The target is a CSD domain-containing protein from the FCB group.

Target sequence: MTDEATTHATGTVEWFDAERGVGLISSDDGAAPCAVHAGTLRACGVASLAAGDRVRFQVRTEGGKRTATDLALLPAVQRWENEGGAVNPSA

Starting minibinder: SSEERKIRRFKERFRKLVEEAKKGGRADARVISRIFRELIKKFPLSPEQAEIALDIFFEILKKIKQ

Predicted structure:
Amino acid sequence: MTDEATTHATGTVEWFDAERGVGLISSDDGAAPCAVHAGTLRACGVASLAAGDRVRFQVRTEGGKRTATDLALLPAVQRWENEGGAVNPSA
Amino acid sequence: SSEERKIRRFKERFRKLVEEAKKGGRADARVISRIFRELIKKFPLSPEQAEIALDIFFEILKKIKQ
């Protein structure tokens, strides 16, 4: 399998501007932020992003520009299982 | 054109704020992301212009990482 500088990552949405269709995601590993585009969300079946959302994604890097692809929201189940998720998570 | 002038003004303002952060010794990716976020909120950029602004952001980040 040949990789074009694609890596798997998890992170937190810093902000997403729905009117402009762009946003930034901070990686959990502290690396540079990744751009995210509305077109990617549509291709991945994600309706919207909000600041603080937890996501998994692939990072495509070209010349130091990091872009998120193949993105999905992480379920709140991890938080529910570990600490104070007393409410019913849907998955 | 008006669209080109708006993007040029954004680029000039962004670079100025980054240079100020460099003088303070705090020009890392997190600081520059915050500068970009606040600036994008103030400039009424179209979606197409926001894509161009994002490219400028990463160009500057690339220079900082070196």

All structures and effects described here are computed predictions, and none has been measured in the lab.

What happens when the binder takes S33V in helix 2 and D55E in helix 3? Predicted affinity stays about the same. Valine settles against the target's E14, L24 and P33, where serine only grazed E14 and P33, while the longer glutamate loses aspartate's salt bridge to target K65. The starting design remains the current lead.

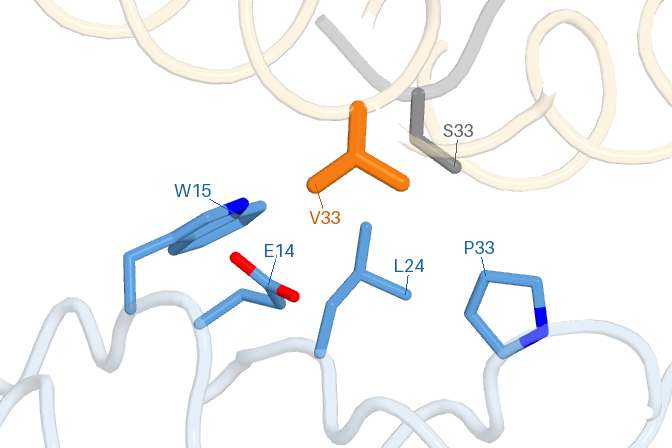
S33V beside target E14, W15, L24 and P33, with the old side chain gray, the new one orange and target residues blue. Dashes in these pictures mark polar contacts in a single prediction; the text counts only contacts that most of the models share.

How about R37H in helix 2 with L61Y in helix 3? This pair is expected to enhance affinity and becomes the current lead. Histidine keeps arginine's contact with target W15, and tyrosine extends leucine's contact with target P33 to A32. Binder A29 also meets P33, and binder R30 gains a salt bridge to target E14. An aromatic ring plausibly suits the proline, but neither swap can be credited alone.

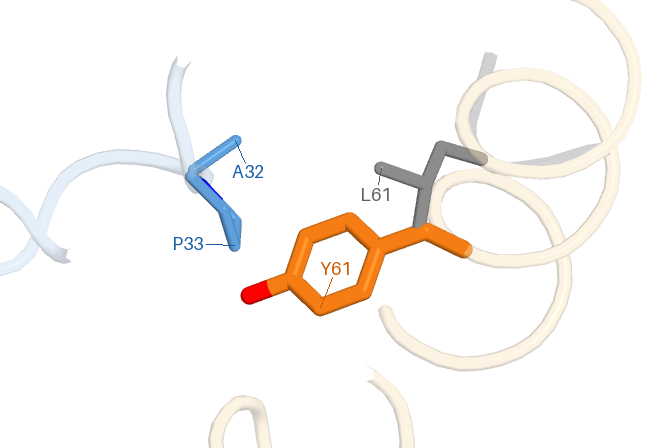
L61Y with target A32 and P33.

What does S33A do? Little change in affinity is expected, and serine stays. In the current lead, it hydrogen-bonds to target W15 through both side chain and backbone. Alanine keeps the backbone bond and touches target E14, which suggests the hydroxyl is dispensable.

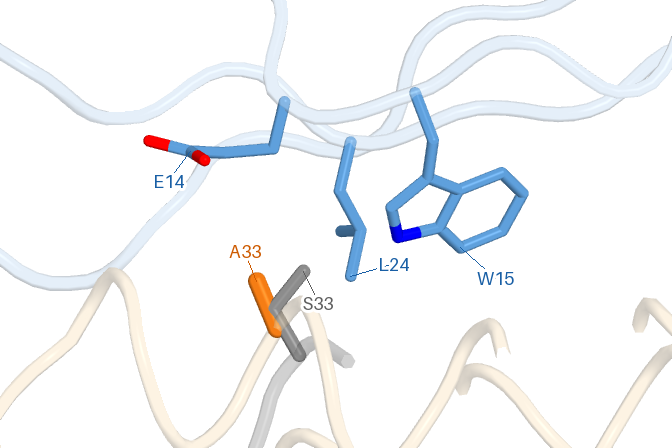
S33A with target E14, W15 and L24.

And D55E by itself? Again, predicted affinity holds steady, so the swap is set aside. Glutamate only brushes target K65, with which aspartate forms a salt bridge. That charge pair seems to contribute little.

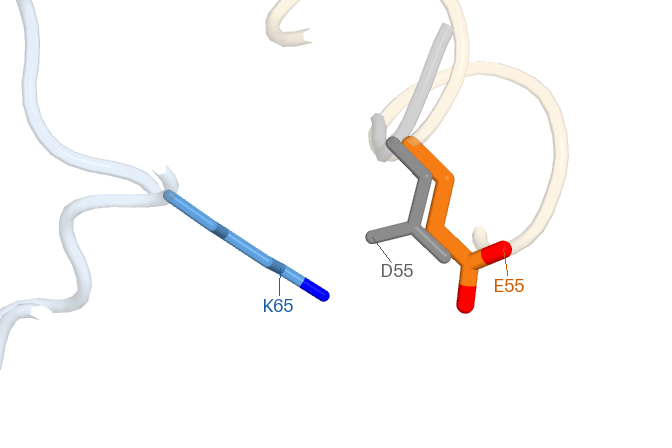
D55E with target K65.

What comes of E51L and F58R, both in helix 3? They are expected to reduce affinity sharply and are dropped. Leucine still touches target H37 but loses glutamate's hydrogen bond to it and salt bridge to target K65. Arginine trades phenylalanine's contacts with target P33, C34 and A35 for hydrogen bonds to T67 and the R66 backbone. Removing an acid and adding a base beside the target's K65 and R66 may be a poor electrostatic match.

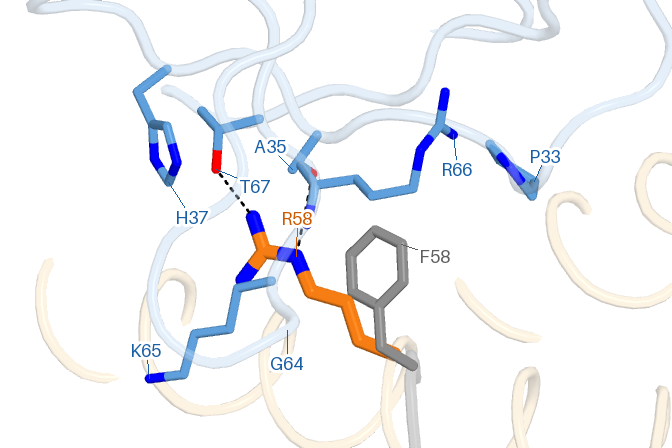
F58R with target P33, A35, H37, G64, K65, R66 and T67.

How does the binder respond to F36Q and F43K in helix 2? A large reduction in affinity is predicted, so the current lead stands. Phenylalanine 36 rests against target W15, whereas glutamine merely skims target L24. Lysine 43 preserves the backbone hydrogen bond to target R20, but binder P47 and L54 lose contacts with target R20 and A35, respectively. Losing the aromatic partner for W15 is a plausible cause, though the lysine may share responsibility.

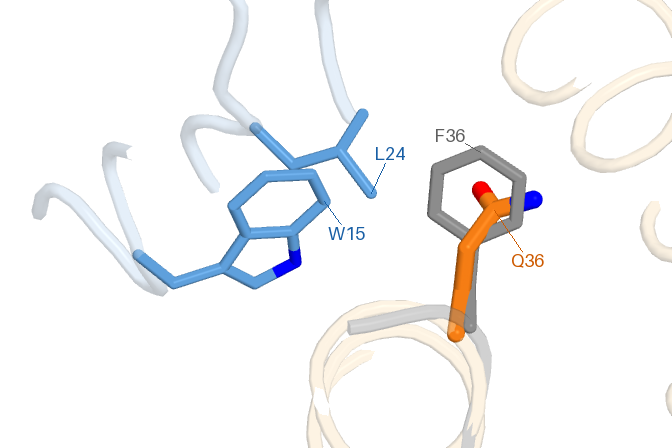
F36Q with target W15 and L24.

What about A29N in helix 2 alongside L54M in helix 3? Affinity is expected to be enhanced, and both swaps carry forward. Asparagine keeps alanine's contact with target P33 and adds a hydrogen bond to the backbone of target A31, a natural partner for an amide. Flexible methionine stays on the target's nonpolar V22 and A35 while exchanging H37 for L24.

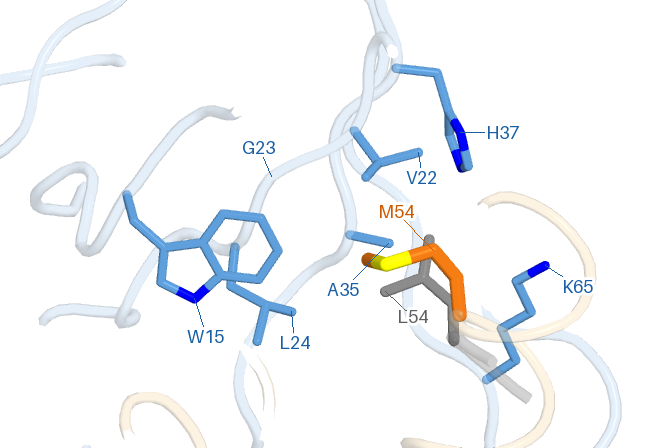
L54M with target W15, V22, G23, L24, A35, H37 and K65.

Do K63E and I64V, near the end of helix 3, alter anything? The expected effect on affinity is negligible, and neither is kept. These positions make no lasting contact with the target before or after. Binder R30 loses its salt bridge to target E14, apparently at little cost.

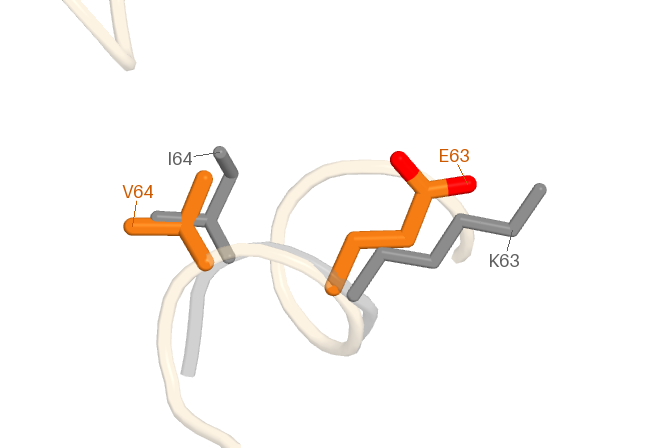
K63E and I64V, with no target residue close enough to be drawn.

What follows from N29G? This swap is expected to reduce affinity, so asparagine stays. Glycine loses both the hydrogen bond to target A31 and the contact with P33. The binder's R30 salt bridge and E51's packing against target H37 also disappear. The asparagine side chain probably helps anchor this edge, although glycine may also loosen the helix.

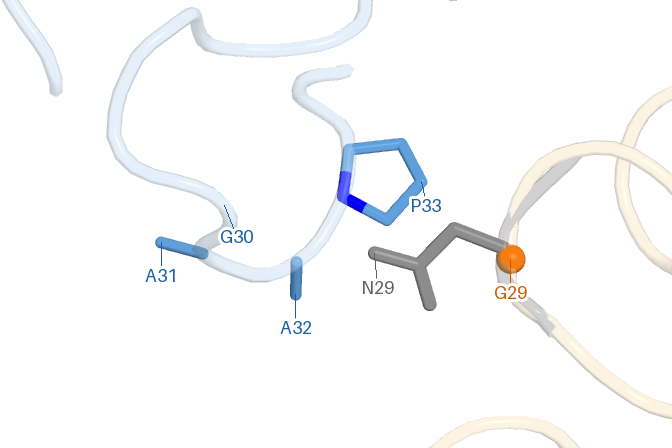
N29G with target G30, A31, A32 and P33.

How does P44R fare, in the loop between helices 2 and 3? It is expected to enhance affinity and joins the current lead. Local contacts don't explain why, since proline and arginine alike only graze target R20. Elsewhere, binder H37 gains packing and a hydrogen bond with target D17, and binder S33 meets target E14, while binder F43 loses its bond to R20 and A50 leaves target V22. Replacing the rigid proline may let the helices settle differently.

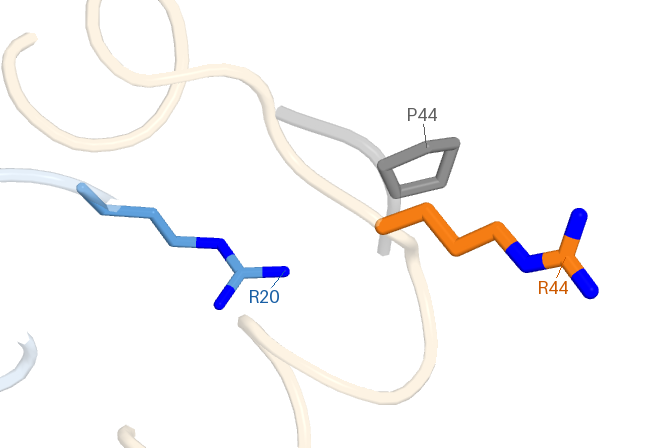
P44R with target R20.

What if I40E in helix 2 is combined with F57V in helix 3? The design is expected to reduce affinity greatly and is discarded. Isoleucine lies against target R20, and phenylalanine covers target L24 and P33. The swaps add charge and remove nonpolar bulk, but the model cannot place this variant reliably, so its contacts are unknown.

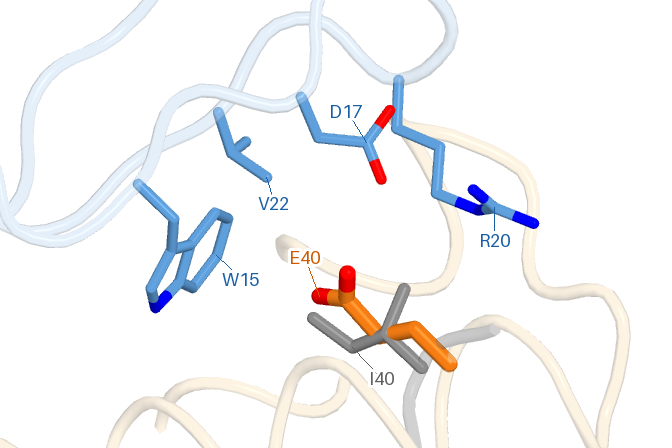
I40E, with the variant laid onto the earlier design's pose, beside target W15, D17, R20 and V22.

What does I40E do alone? Predicted affinity falls, though less steeply, and isoleucine is retained. Glutamate still touches target R20 and reaches W15, but it puts a negative charge near target D17, where repulsion is likely. The milder loss suggests that F57V added to the pair's penalty.

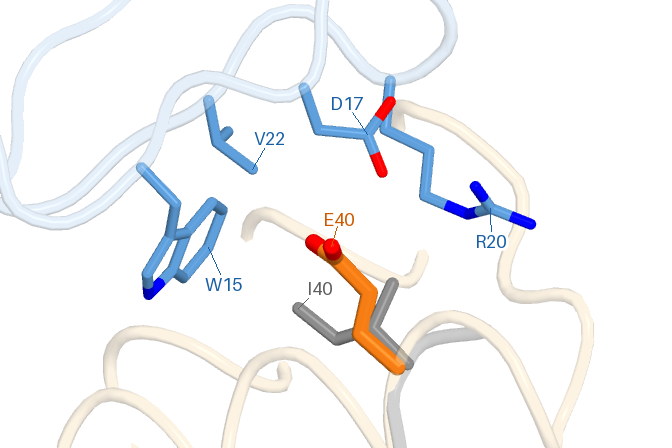
I40E with target W15, D17, R20 and V22.

Where do E48I and I60V in helix 3 leave the binder? Its expected affinity is essentially unchanged, and the current lead stays. Neither position engages the target in either form. Binder I40 picks up target W15, while binder H37 stops packing against target D17.

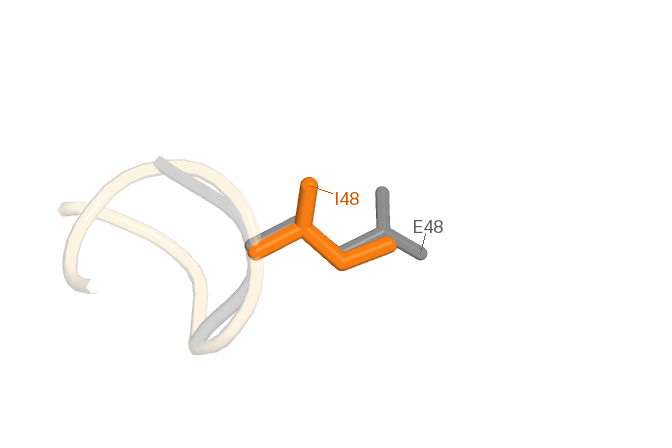
E48I, with no target residue close enough to be drawn.

What is the effect of E12R in helix 1 with M54L? No appreciable shift in affinity is predicted, and neither is adopted. Position 12 stays clear of the target. Leucine shares methionine's contacts with target V22 and A35 but touches H37 in place of G23 and L24. Either side chain seems to serve, hinting that A29N supplied most of the earlier paired gain.

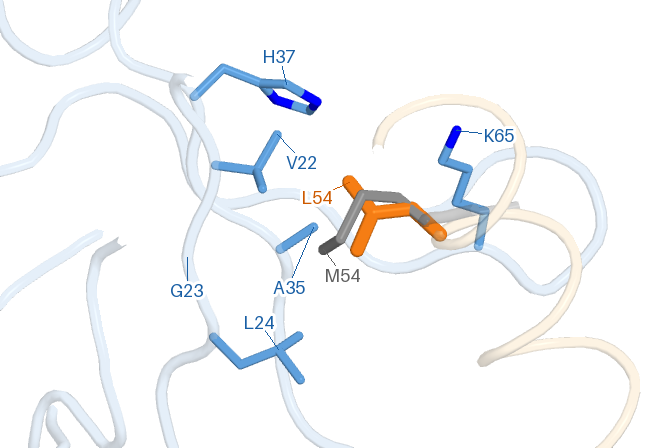
M54L with target V22, G23, L24, A35, H37 and K65.

How does R34A in helix 2 play out? It is expected to leave affinity much as it is, and arginine remains. Neither residue holds a contact with the target, consistent with a position outside the interface.

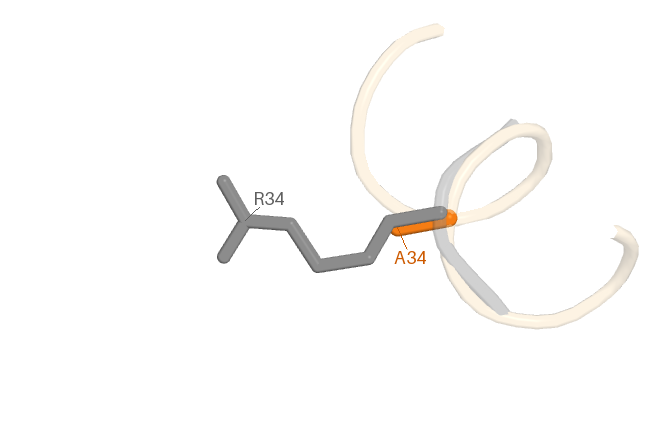
R34A, with no target residue close enough to be drawn.

And F58A? Predicted affinity is about level, so the current lead is unchanged. Phenylalanine spans target P33, C34, A35, K65 and R66, while alanine reaches only K65. New contacts from binder N29 to the target's G30 backbone and binder I40 to target W15 may compensate. The penalty for E51L with F58R therefore probably reflects the added arginine or lost glutamate more than the missing ring.

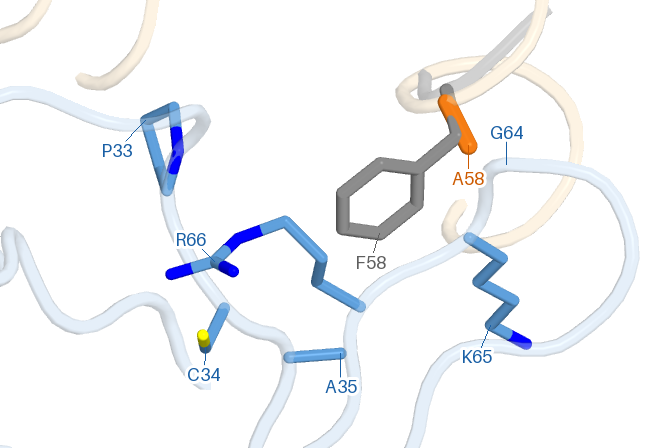
F58A with target P33, C34, A35, G64, K65 and R66.

The best design overall carries A29N, R37H, P44R, L54M and L61Y. It is expected to enhance affinity greatly over the start, and its interface is modelled with confidence.

Final sequence: SSEERKIRRFKERFRKLVEEAKKGGRADNRVISRIFHELIKKFRLSPEQAEIAMDIFFEIYKKIKQ

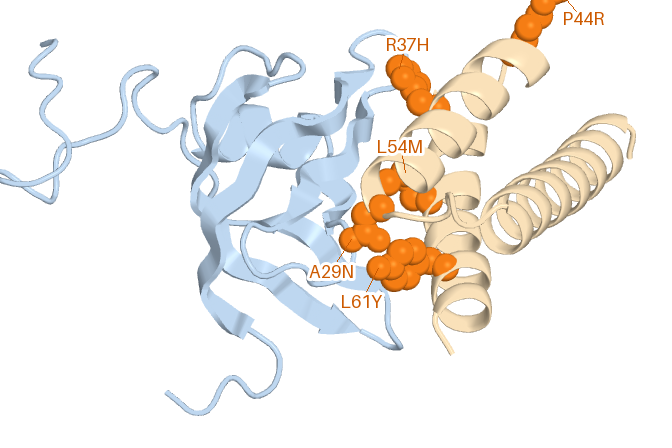
The final complex, with the target pale blue, the binder pale orange and side chains that differ from the start shown as orange spheres.

For this target, the predictions favor nonpolar cover over the strand residues W15, V22, L24 and A35 and the loop residue P33. On the binder, that means an aromatic F36 against W15, methionine or leucine at 54, and the rings of F57 and Y61 around P33, though the evidence for each comes from paired swaps. Isoleucine suits binder position 40, beside target R20.

Around that patch, the favored binder residues are polar: N29 bonding to the target's A31 backbone, H37 beside target W15 and D17, and probably E51 facing target H37. Arginine is preferred to proline in the loop at 44, whose neighbor L45 bonds to target R20 through its backbone. Binder positions 33, 55 and 58 are more forgiving than their contacts suggest.

The predictions argue against glycine at binder position 29 and an acid at 40, near target D17. With less certainty, they also disfavor replacing F36, F43 or F57 with polar or smaller residues, and making the binder more positive opposite the target's K65 and R66.